# Reading a nanobody interface with a YodL-like protein

Our target is a YodL-like protein from Bacillales, possibly a single domain of it. The site combines helical and strand residues with neighbouring loops, offering aromatic rings, charged side chains and exposed backbone.

Here is the target: MLKELTLPMLKQKDYDVTIFQTPEFRQKKGYKQVYRLPIKGASHEECLDHAFRSFNVPDRMPADFSGRFLSTGDIVFIDEGRRGQFYYQLKPGGWAQVNRVHIR

And here is the starting nanobody: EVQLVESGGRLVRTGGSLRLSCAASGLTYSDVEMSWFRQAPGKEREVVAAIYTGGGSTWHADFVKGRFTISRDNAKNTVYLQMNSLKPEDTAVYYCARKDPSSPSAEQHWGQGTQVTVSS

This is the structural model for those sequences.
């Protein structure tokens, strides 16, 4: 019995997500956009967890995705339009927000 | 539940070679990144090499390039680290690590570690 039992439907939204990968695993630069999709979540943290599962579980991957399993060094971009652009890089300890220059 | 067991660490002389193994069990999916890290006394763990099994792509840290090679045996769910031209500064506990794709947290799983000691 936790506090979420009495809340209205939590505000979920489709985040505009783009996945960036380098041509070769763990390259330091040369990121390319490899896939773009909406991902539902109530926060960036939840969105990133959903992205990790969707791109690391074969049965959940989009049928037309041809990139690597989402791995350390890859970047997930969340575009909130006028509210901002947010880049997250996967590291051994989880996701870390990074600057746009990391994808150049 | 995923379990990782490293083996093969031992005492070797400078210039020697050694192969480490990391056996994985309890896997639901085998196509995720696996990595070797090392930790010398008084230092933080540092990544040594990584392999993405789906395409066979590998990565090696600059301080081991040309000397260490990560590889994988898909049939055995085992990742190897071939270490050549060993130096005293390679002395460390070596750990393999894997993310858990069946968990929502992208949490990293670690093995127990295997000690490599390189003598002068």
């Amino acid at each position: 019995m936790l506090k979420e039992l009495t809340l209205p439907m939590l505000k979920q939204k489709d985040y505009d997500v783009t996945i960036f990968q380098t041509p070769e695993f763990r390259q330091k630069k040369g990121y390319k956009q490899v896939y773009r999709l909406p991902i539902k979540g109530a926060s960036h943290e939840e969105c990133l967890d959903h992205a990790f599962r969707s791109f690391n579980v074969p049965d959940r991957m989009p049928a037309d995705f041809s990139g690597r399993f989402l791995s350390t060094g890859d970047i997930v971009f969340i575009d909130e339009g006028r509210r901002g652009q947010f880049y997250y890089q996967l590291k051994p300890g989880g996701w870390a927000q990074v600057n746009r220059v990391h994808i150049r | 539940e995923v379990q990782l067991v490293e083996s093969g660490g031992r005492l070797v002389r400078t210039g020697g070679s050694l192969r480490l193994s990391c056996a994985a069990s309890g896997l639901t999916y085998s196509d995720v990144e696996m990595s070797w890290f090392r930790q010398a006394p008084g230092k933080e763990r540092e990544v040594v090499a990584a392999i993405y099994t789906g395409g066979g792509s590998t990565w090696h840290a600059d301080f081991v390039k040309g000397r260490f090679t990560i590889s994988r045996d898909n049939a055995k769910n085992t990742v190897y680290l071939q270490m050549n031209s060993l130096k005293p500064e390679d002395t460390a506990v070596y750990y393999c690590a894997r993310k858990d794709p069946s968990s929502p947290s992208a949490e990293q799983h670690w093995g127990q570690g295997t000690q490599v000691t390189v003598s002068s």

We follow a ranked series of variants, each made from the best so far, the parent sequence. All structures and binding effects are computed, not measured. Numbering runs sequentially along each chain, and CDR1 to CDR3 are the binder's variable loops.

## S105N

We begin with Ser105 in CDR3, whose contacts are unknown because the starting design cannot be placed reliably. Against the target, the S105N variant is predicted to perform far better. The backbone of Asn105 hydrogen-bonds to target Asp49, while its side chain bonds to the backbone of target Gly93 and Trp95, beside Gly94. An amide reaches farther than a hydroxyl, which may help anchor the loop. We keep it.

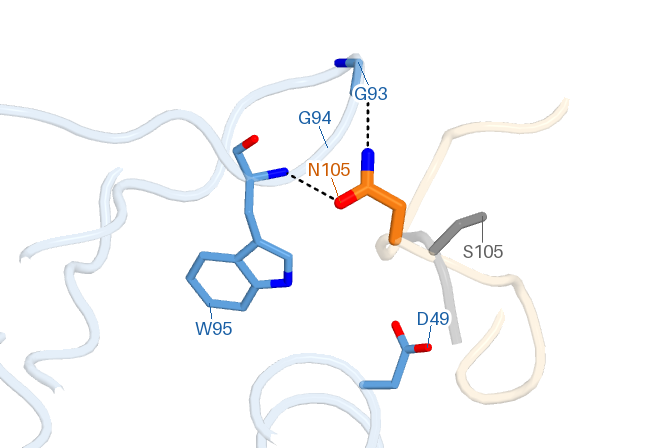
S105N, with the old side chain gray, the new orange, and target Asp49, Gly93, Gly94 and Trp95 blue. Each close-up shows one of several predicted models, with close polar atoms joined by dashes; a bond that most other predictions lack is treated as absent in the text.

## P101Y/N105Q

This design changes that asparagine along with Pro101, which lies against target Arg53, Asn56 and Val57. P101Y/N105Q renders the binder far less potent in the prediction. No dependable pose emerges. Glutamine may overreach, or tyrosine may not fit.

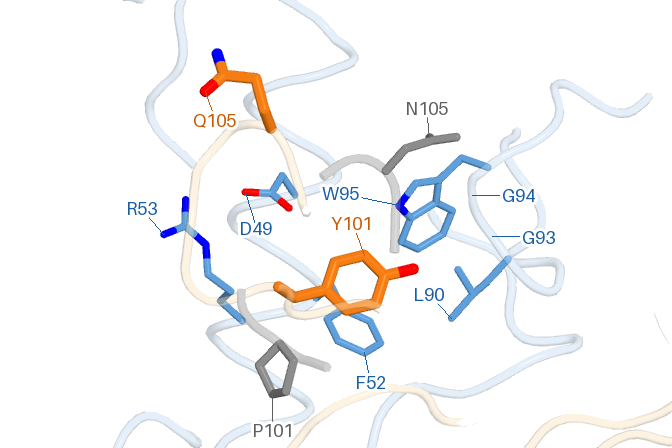
P101Y/N105Q near target Asp49, Arg53 and Trp95.

## T53K/A106I

Binder Thr53, in CDR2, grazes target Phe69, and Ala106, in CDR3, rests on target Phe52. Bottom line on T53K/A106I: much poorer predicted binding. The binder's placement becomes uncertain, possibly because either larger side chain crowds the interface.

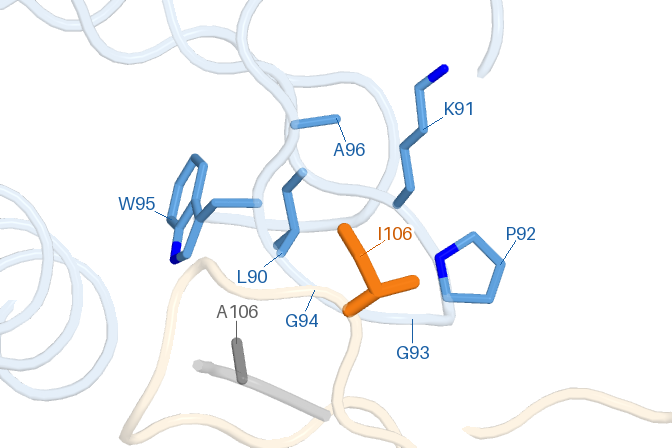
A106I overlaid near target Leu90 through Ala96.

## P101K

Now Pro101 changes alone. Besides its packing, it makes a backbone hydrogen bond to target Arg53. The P101K variant is predicted to perform far worse than the parent sequence. It finds no settled position, perhaps because that arginine repels lysine.

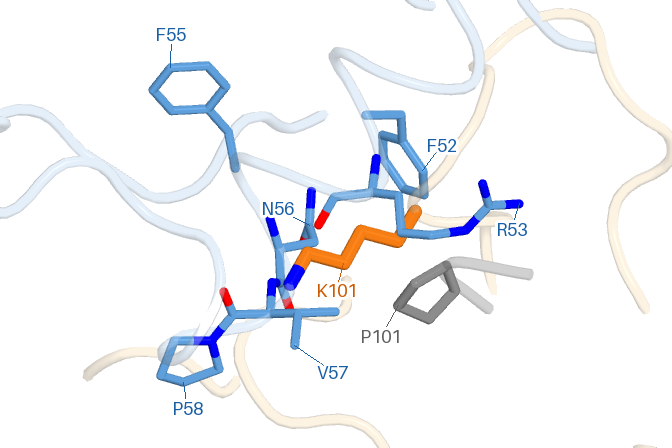
P101K overlaid near target Arg53, Asn56 and Val57.

## K99F

Lys99, in CDR3, lies along target Phe52 and Leu90 and hydrogen-bonds to the backbone of target Lys91 and Pro92. K99F leaves predicted potency about the same. The ring keeps the packing and adds target Thr72, but loses those bonds. New contacts here and elsewhere may offset the loss. Lysine stays.

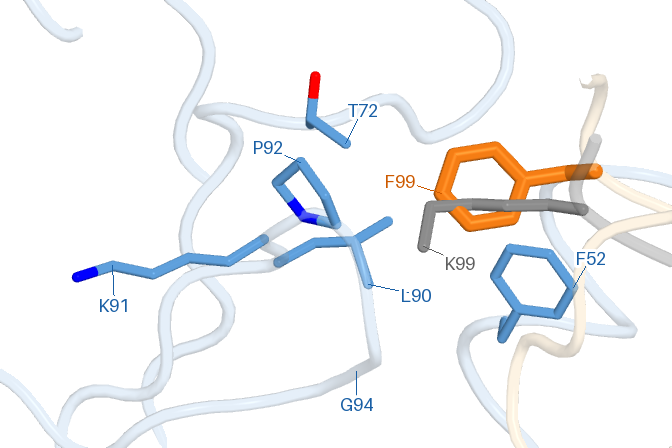
K99F among target Phe52, Thr72 and Leu90.

## D31F/T53P

Asp31, in CDR1, has no steady partner, and binder Thr53 only brushes target Phe69. Bottom line on D31F/T53P: improved predicted binding. Both new residues meet that phenylalanine, although a few contacts fade, including the bond from Asn105 to target Gly93. Nonpolar cover for the ring plausibly helps, but we cannot divide the credit. Both replacements enter the parent sequence.

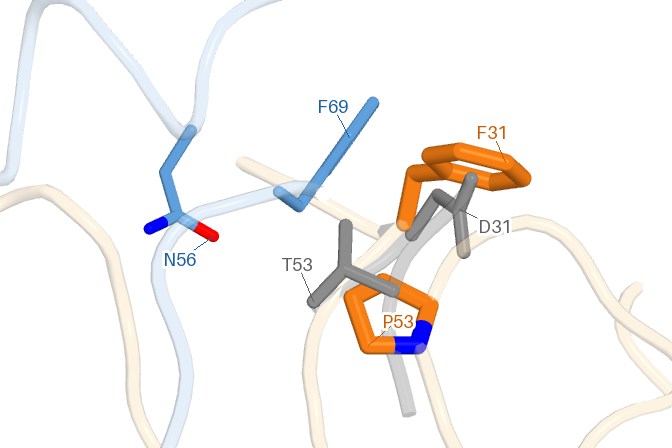
D31F/T53P beside target Asn56 and Phe69.

## E33Q/Y52N

Glu33, in CDR1, forms a salt bridge with target Arg26 and hydrogen-bonds to target Thr72. Tyr52, in CDR2, contacts target Phe25, Arg68 and Phe69. The E33Q/Y52N variant is predicted to perform far worse, and gives no trustworthy complex. Losing the charge pair is a reasonable suspect, though this design does not isolate it.

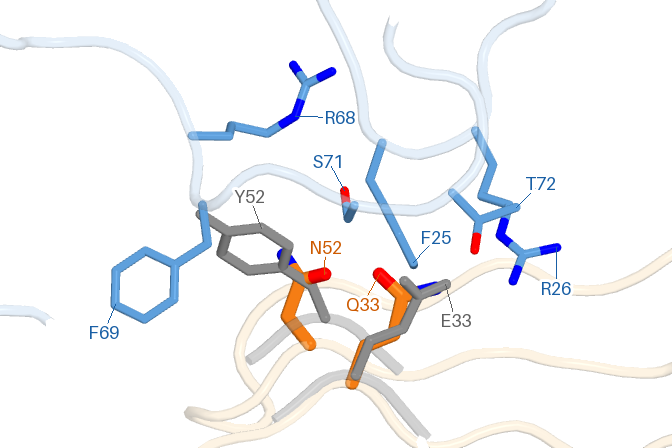
E33Q/Y52N overlaid near target Phe25, Arg26, Phe69 and Thr72.

## Y52L/A106G

Binder Tyr52 also hydrogen-bonds to the backbone of target Phe69, while Ala106 touches target Phe52. Y52L/A106G renders the modelled binder neither more nor less potent. Leucine still meets target Phe25 and Arg68, and glycine makes only glancing contacts. The tyrosine's bond therefore seems dispensable here. The parent sequence stands.

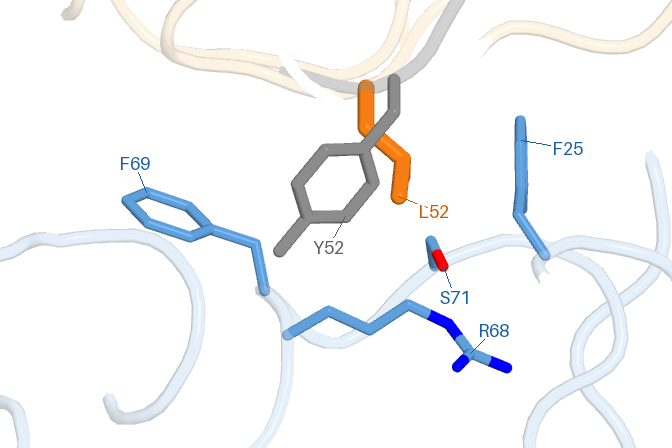
Y52L beside target Phe25, Arg68 and Phe69.

## P104Y/A106N

In CDR3, Pro104 skims target Asp49, and Ala106 still sits on target Phe52. Bottom line on P104Y/A106N: much poorer computed binding. No clear binding arrangement remains. Removing proline may loosen the loop, or asparagine may be too large for alanine's place.

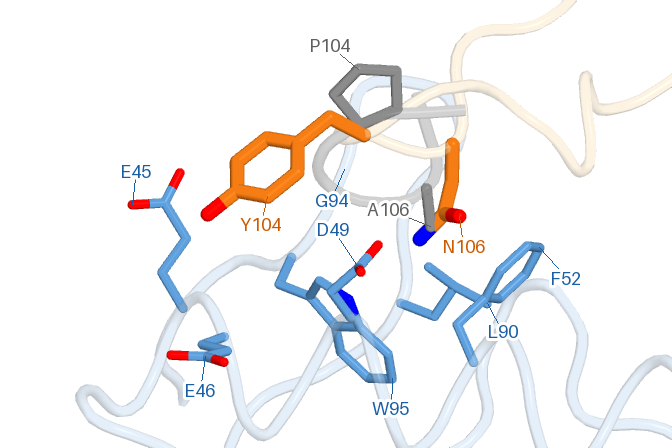
P104Y/A106N near target Asp49, Phe52 and Trp95.

## S102W

Ser102, in CDR3, scarcely reaches target Arg53. The S102W variant is predicted to perform on par with the parent sequence. Tryptophan lies against target Arg53 and Arg60, a common pairing for aromatic rings, yet the added contact brings no evident benefit. Serine stays.

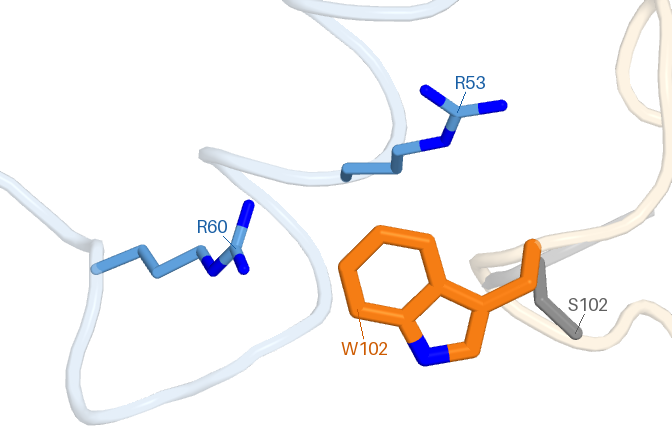
S102W with target Arg53 and Arg60.

## W59N/N105F

Trp59, in CDR2, covers target Phe25 and Arg26, and the Asn105 backbone bonds to target Asp49. W59N/N105F renders the binder far less potent in the model, with no reliable docking. Losing the broad ring, the small amide or both could be responsible.

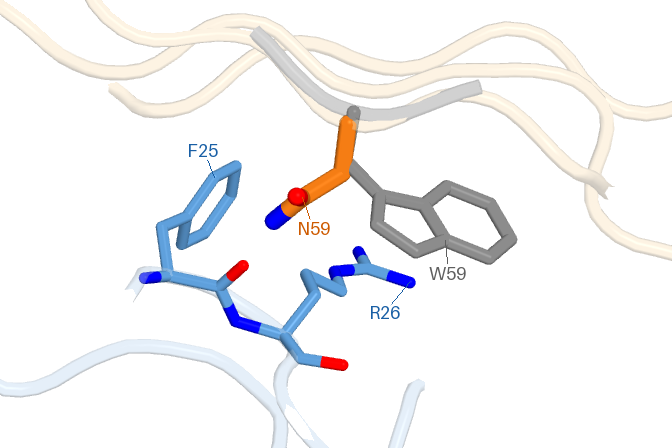
W59N overlaid near target Phe25 and Arg26.

## P101M

We return to Pro101, now touching target Asn56 and Val57. Bottom line on P101M: predicted binding essentially unaffected. Methionine keeps both partners and regains target Arg53, while some contacts elsewhere slip. Since a long neutral chain fits, lysine's trouble was probably its charge. We retain proline.

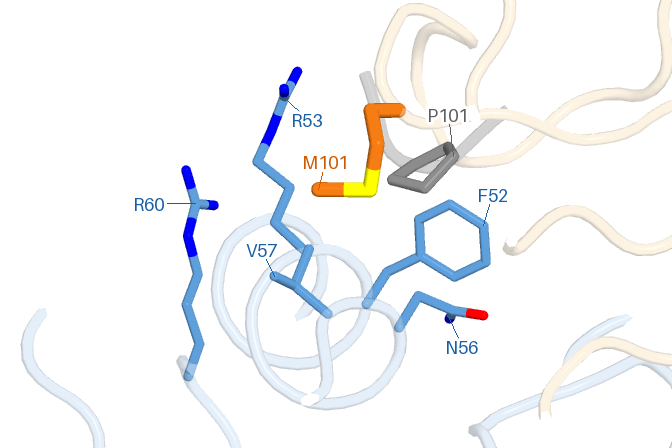
P101M beside target Arg53, Asn56 and Val57.

## S57Y

Binder Ser57, in CDR2, lightly touches target Phe25. The S57Y variant is predicted to perform far worse than the parent sequence. Tyrosine merely grazes target Arg68 instead. Bulk may matter, but these contacts do not explain so large a drop.

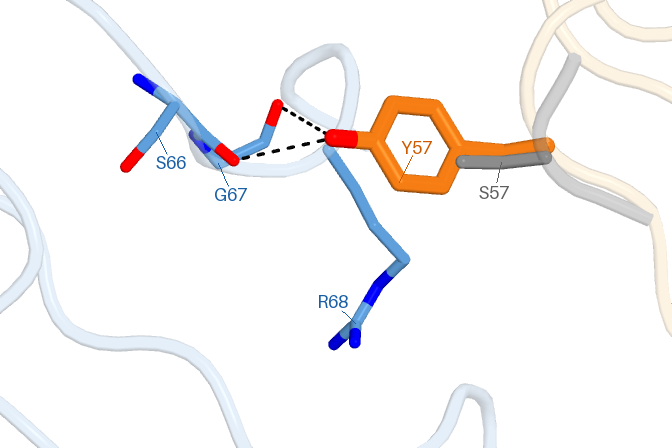
S57Y overlaid near target Ser66, Gly67 and Arg68.

## Y52A/S57T

That serine now changes together with binder Tyr52, the partner of target Phe25, Arg68 and Phe69. Y52A/S57T renders the binder more potent in the prediction. Alanine keeps only target Phe25, threonine just brushes it, and binder Pro53 gains target Ser71. Perhaps shedding the ring lets CDR2 settle closer, though neither replacement is tested alone. Both carry forward.

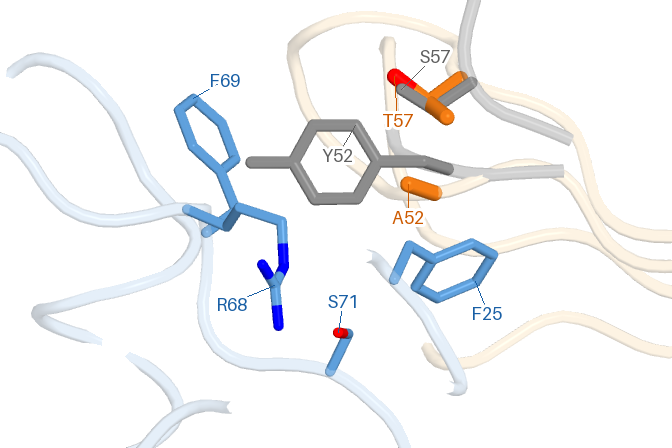
Y52A/S57T with target Phe25, Arg68, Phe69 and Ser71.

## S102D

Back to Ser102, at the fringe of target Arg53. Bottom line on S102D: little change in expected binding. Aspartate makes a salt bridge with that arginine, but the cost of shedding water may cancel the gain. We leave it behind.

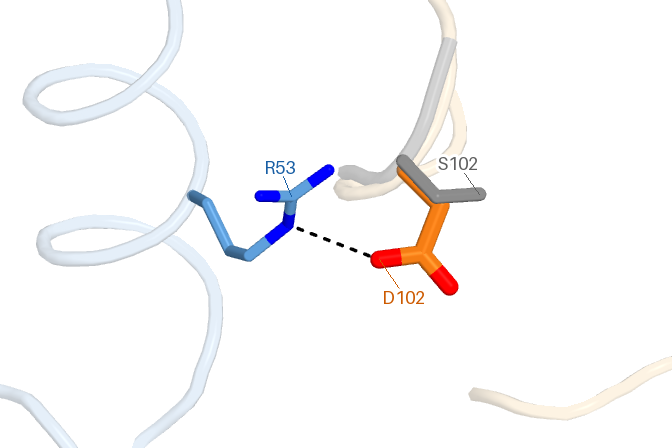
S102D beside target Arg53.

## A50Y/P53F

In CDR2, Ala50 sits against target Phe25 and Arg26, and Pro53 against target Phe69 and Ser71. The A50Y/P53F variant is predicted to perform far worse. It cannot be placed with confidence, which suggests too little room for one or both rings.

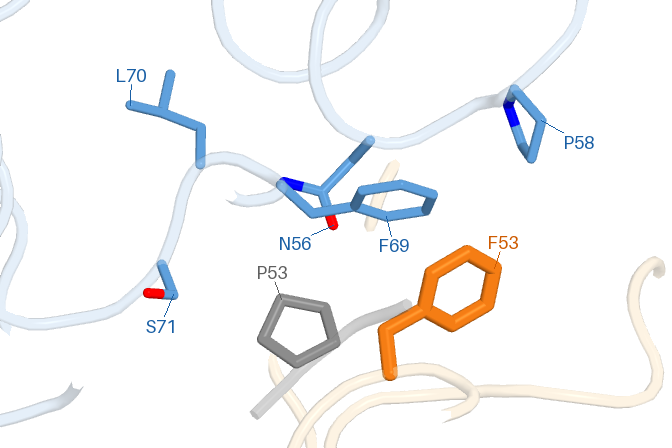
P53F overlaid near target Asn56, Phe69 and Ser71.

## A50D

Here Ala50 changes alone, beside target Phe25 and Arg26. A50D renders the modelled binder far less potent. Aspartate forms a salt bridge with that arginine, but binder Glu33 loses its own, and CDR3 contacts shift. The new acid seems to compete with the existing one.

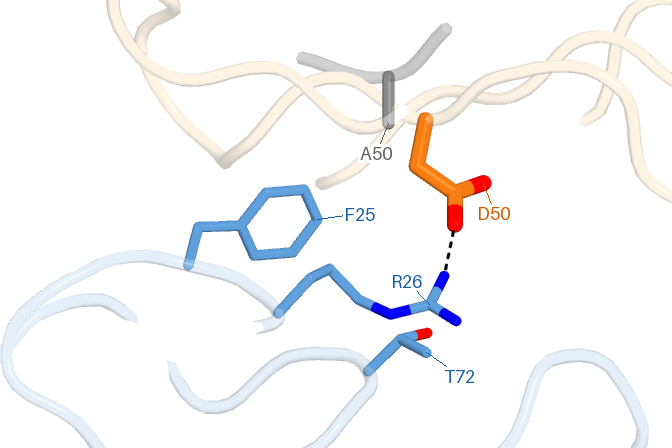
A50D among target Phe25, Arg26 and Thr72.

## What this target wants

The best design carries D31F/Y52A/T53P/S57T/N105 in place of the starting residues, the last through S105N, and is predicted to bind far better than the start.

Its sequence is: EVQLVESGGRLVRTGGSLRLSCAASGLTYSFVEMSWFRQAPGKEREVVAAIAPGGGTTWHADFVKGRFTISRDNAKNTVYLQMNSLKPEDTAVYYCARKDPSSPNAEQHWGQGTQVTVSS

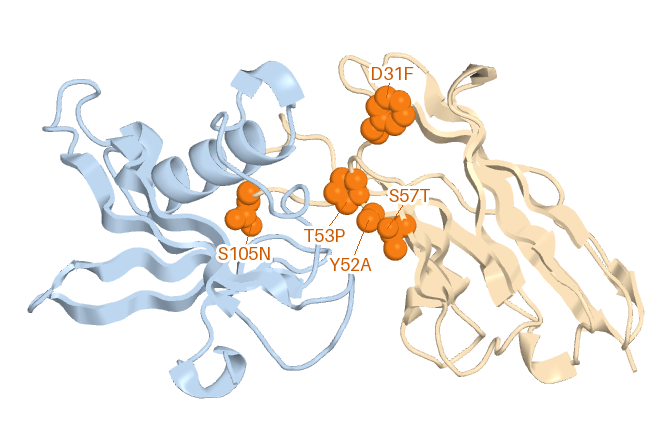
The final complex, with the target pale blue, the binder pale orange, and side chains changed from the start as orange spheres.

In the binder's CDR3, the predictions favor Asn105, the only gain traced to a single replacement, next to target Asp49 and Gly94. Lys99 and a small Ala106 meet target Phe52, while Gln108 and framework Phe37 hold target Pro92. Binder position 99 also accepts phenylalanine, and 101 accepts proline or methionine but disfavors lysine.

Across the other loops, they favor an acidic Glu33 facing target Arg26 and Thr72, with small Ala50 and Ala52 and aromatic Trp59 around target Phe25. Nonpolar Phe31 and Pro53 are favored as a pair near target Phe69.

They argue against an acid at binder position 50, tyrosine at 57 and, less certainly because the replacements came in pairs, larger residues at 50, 53, 105 and 106. As position 102 shows, an extra contact need not improve predicted binding.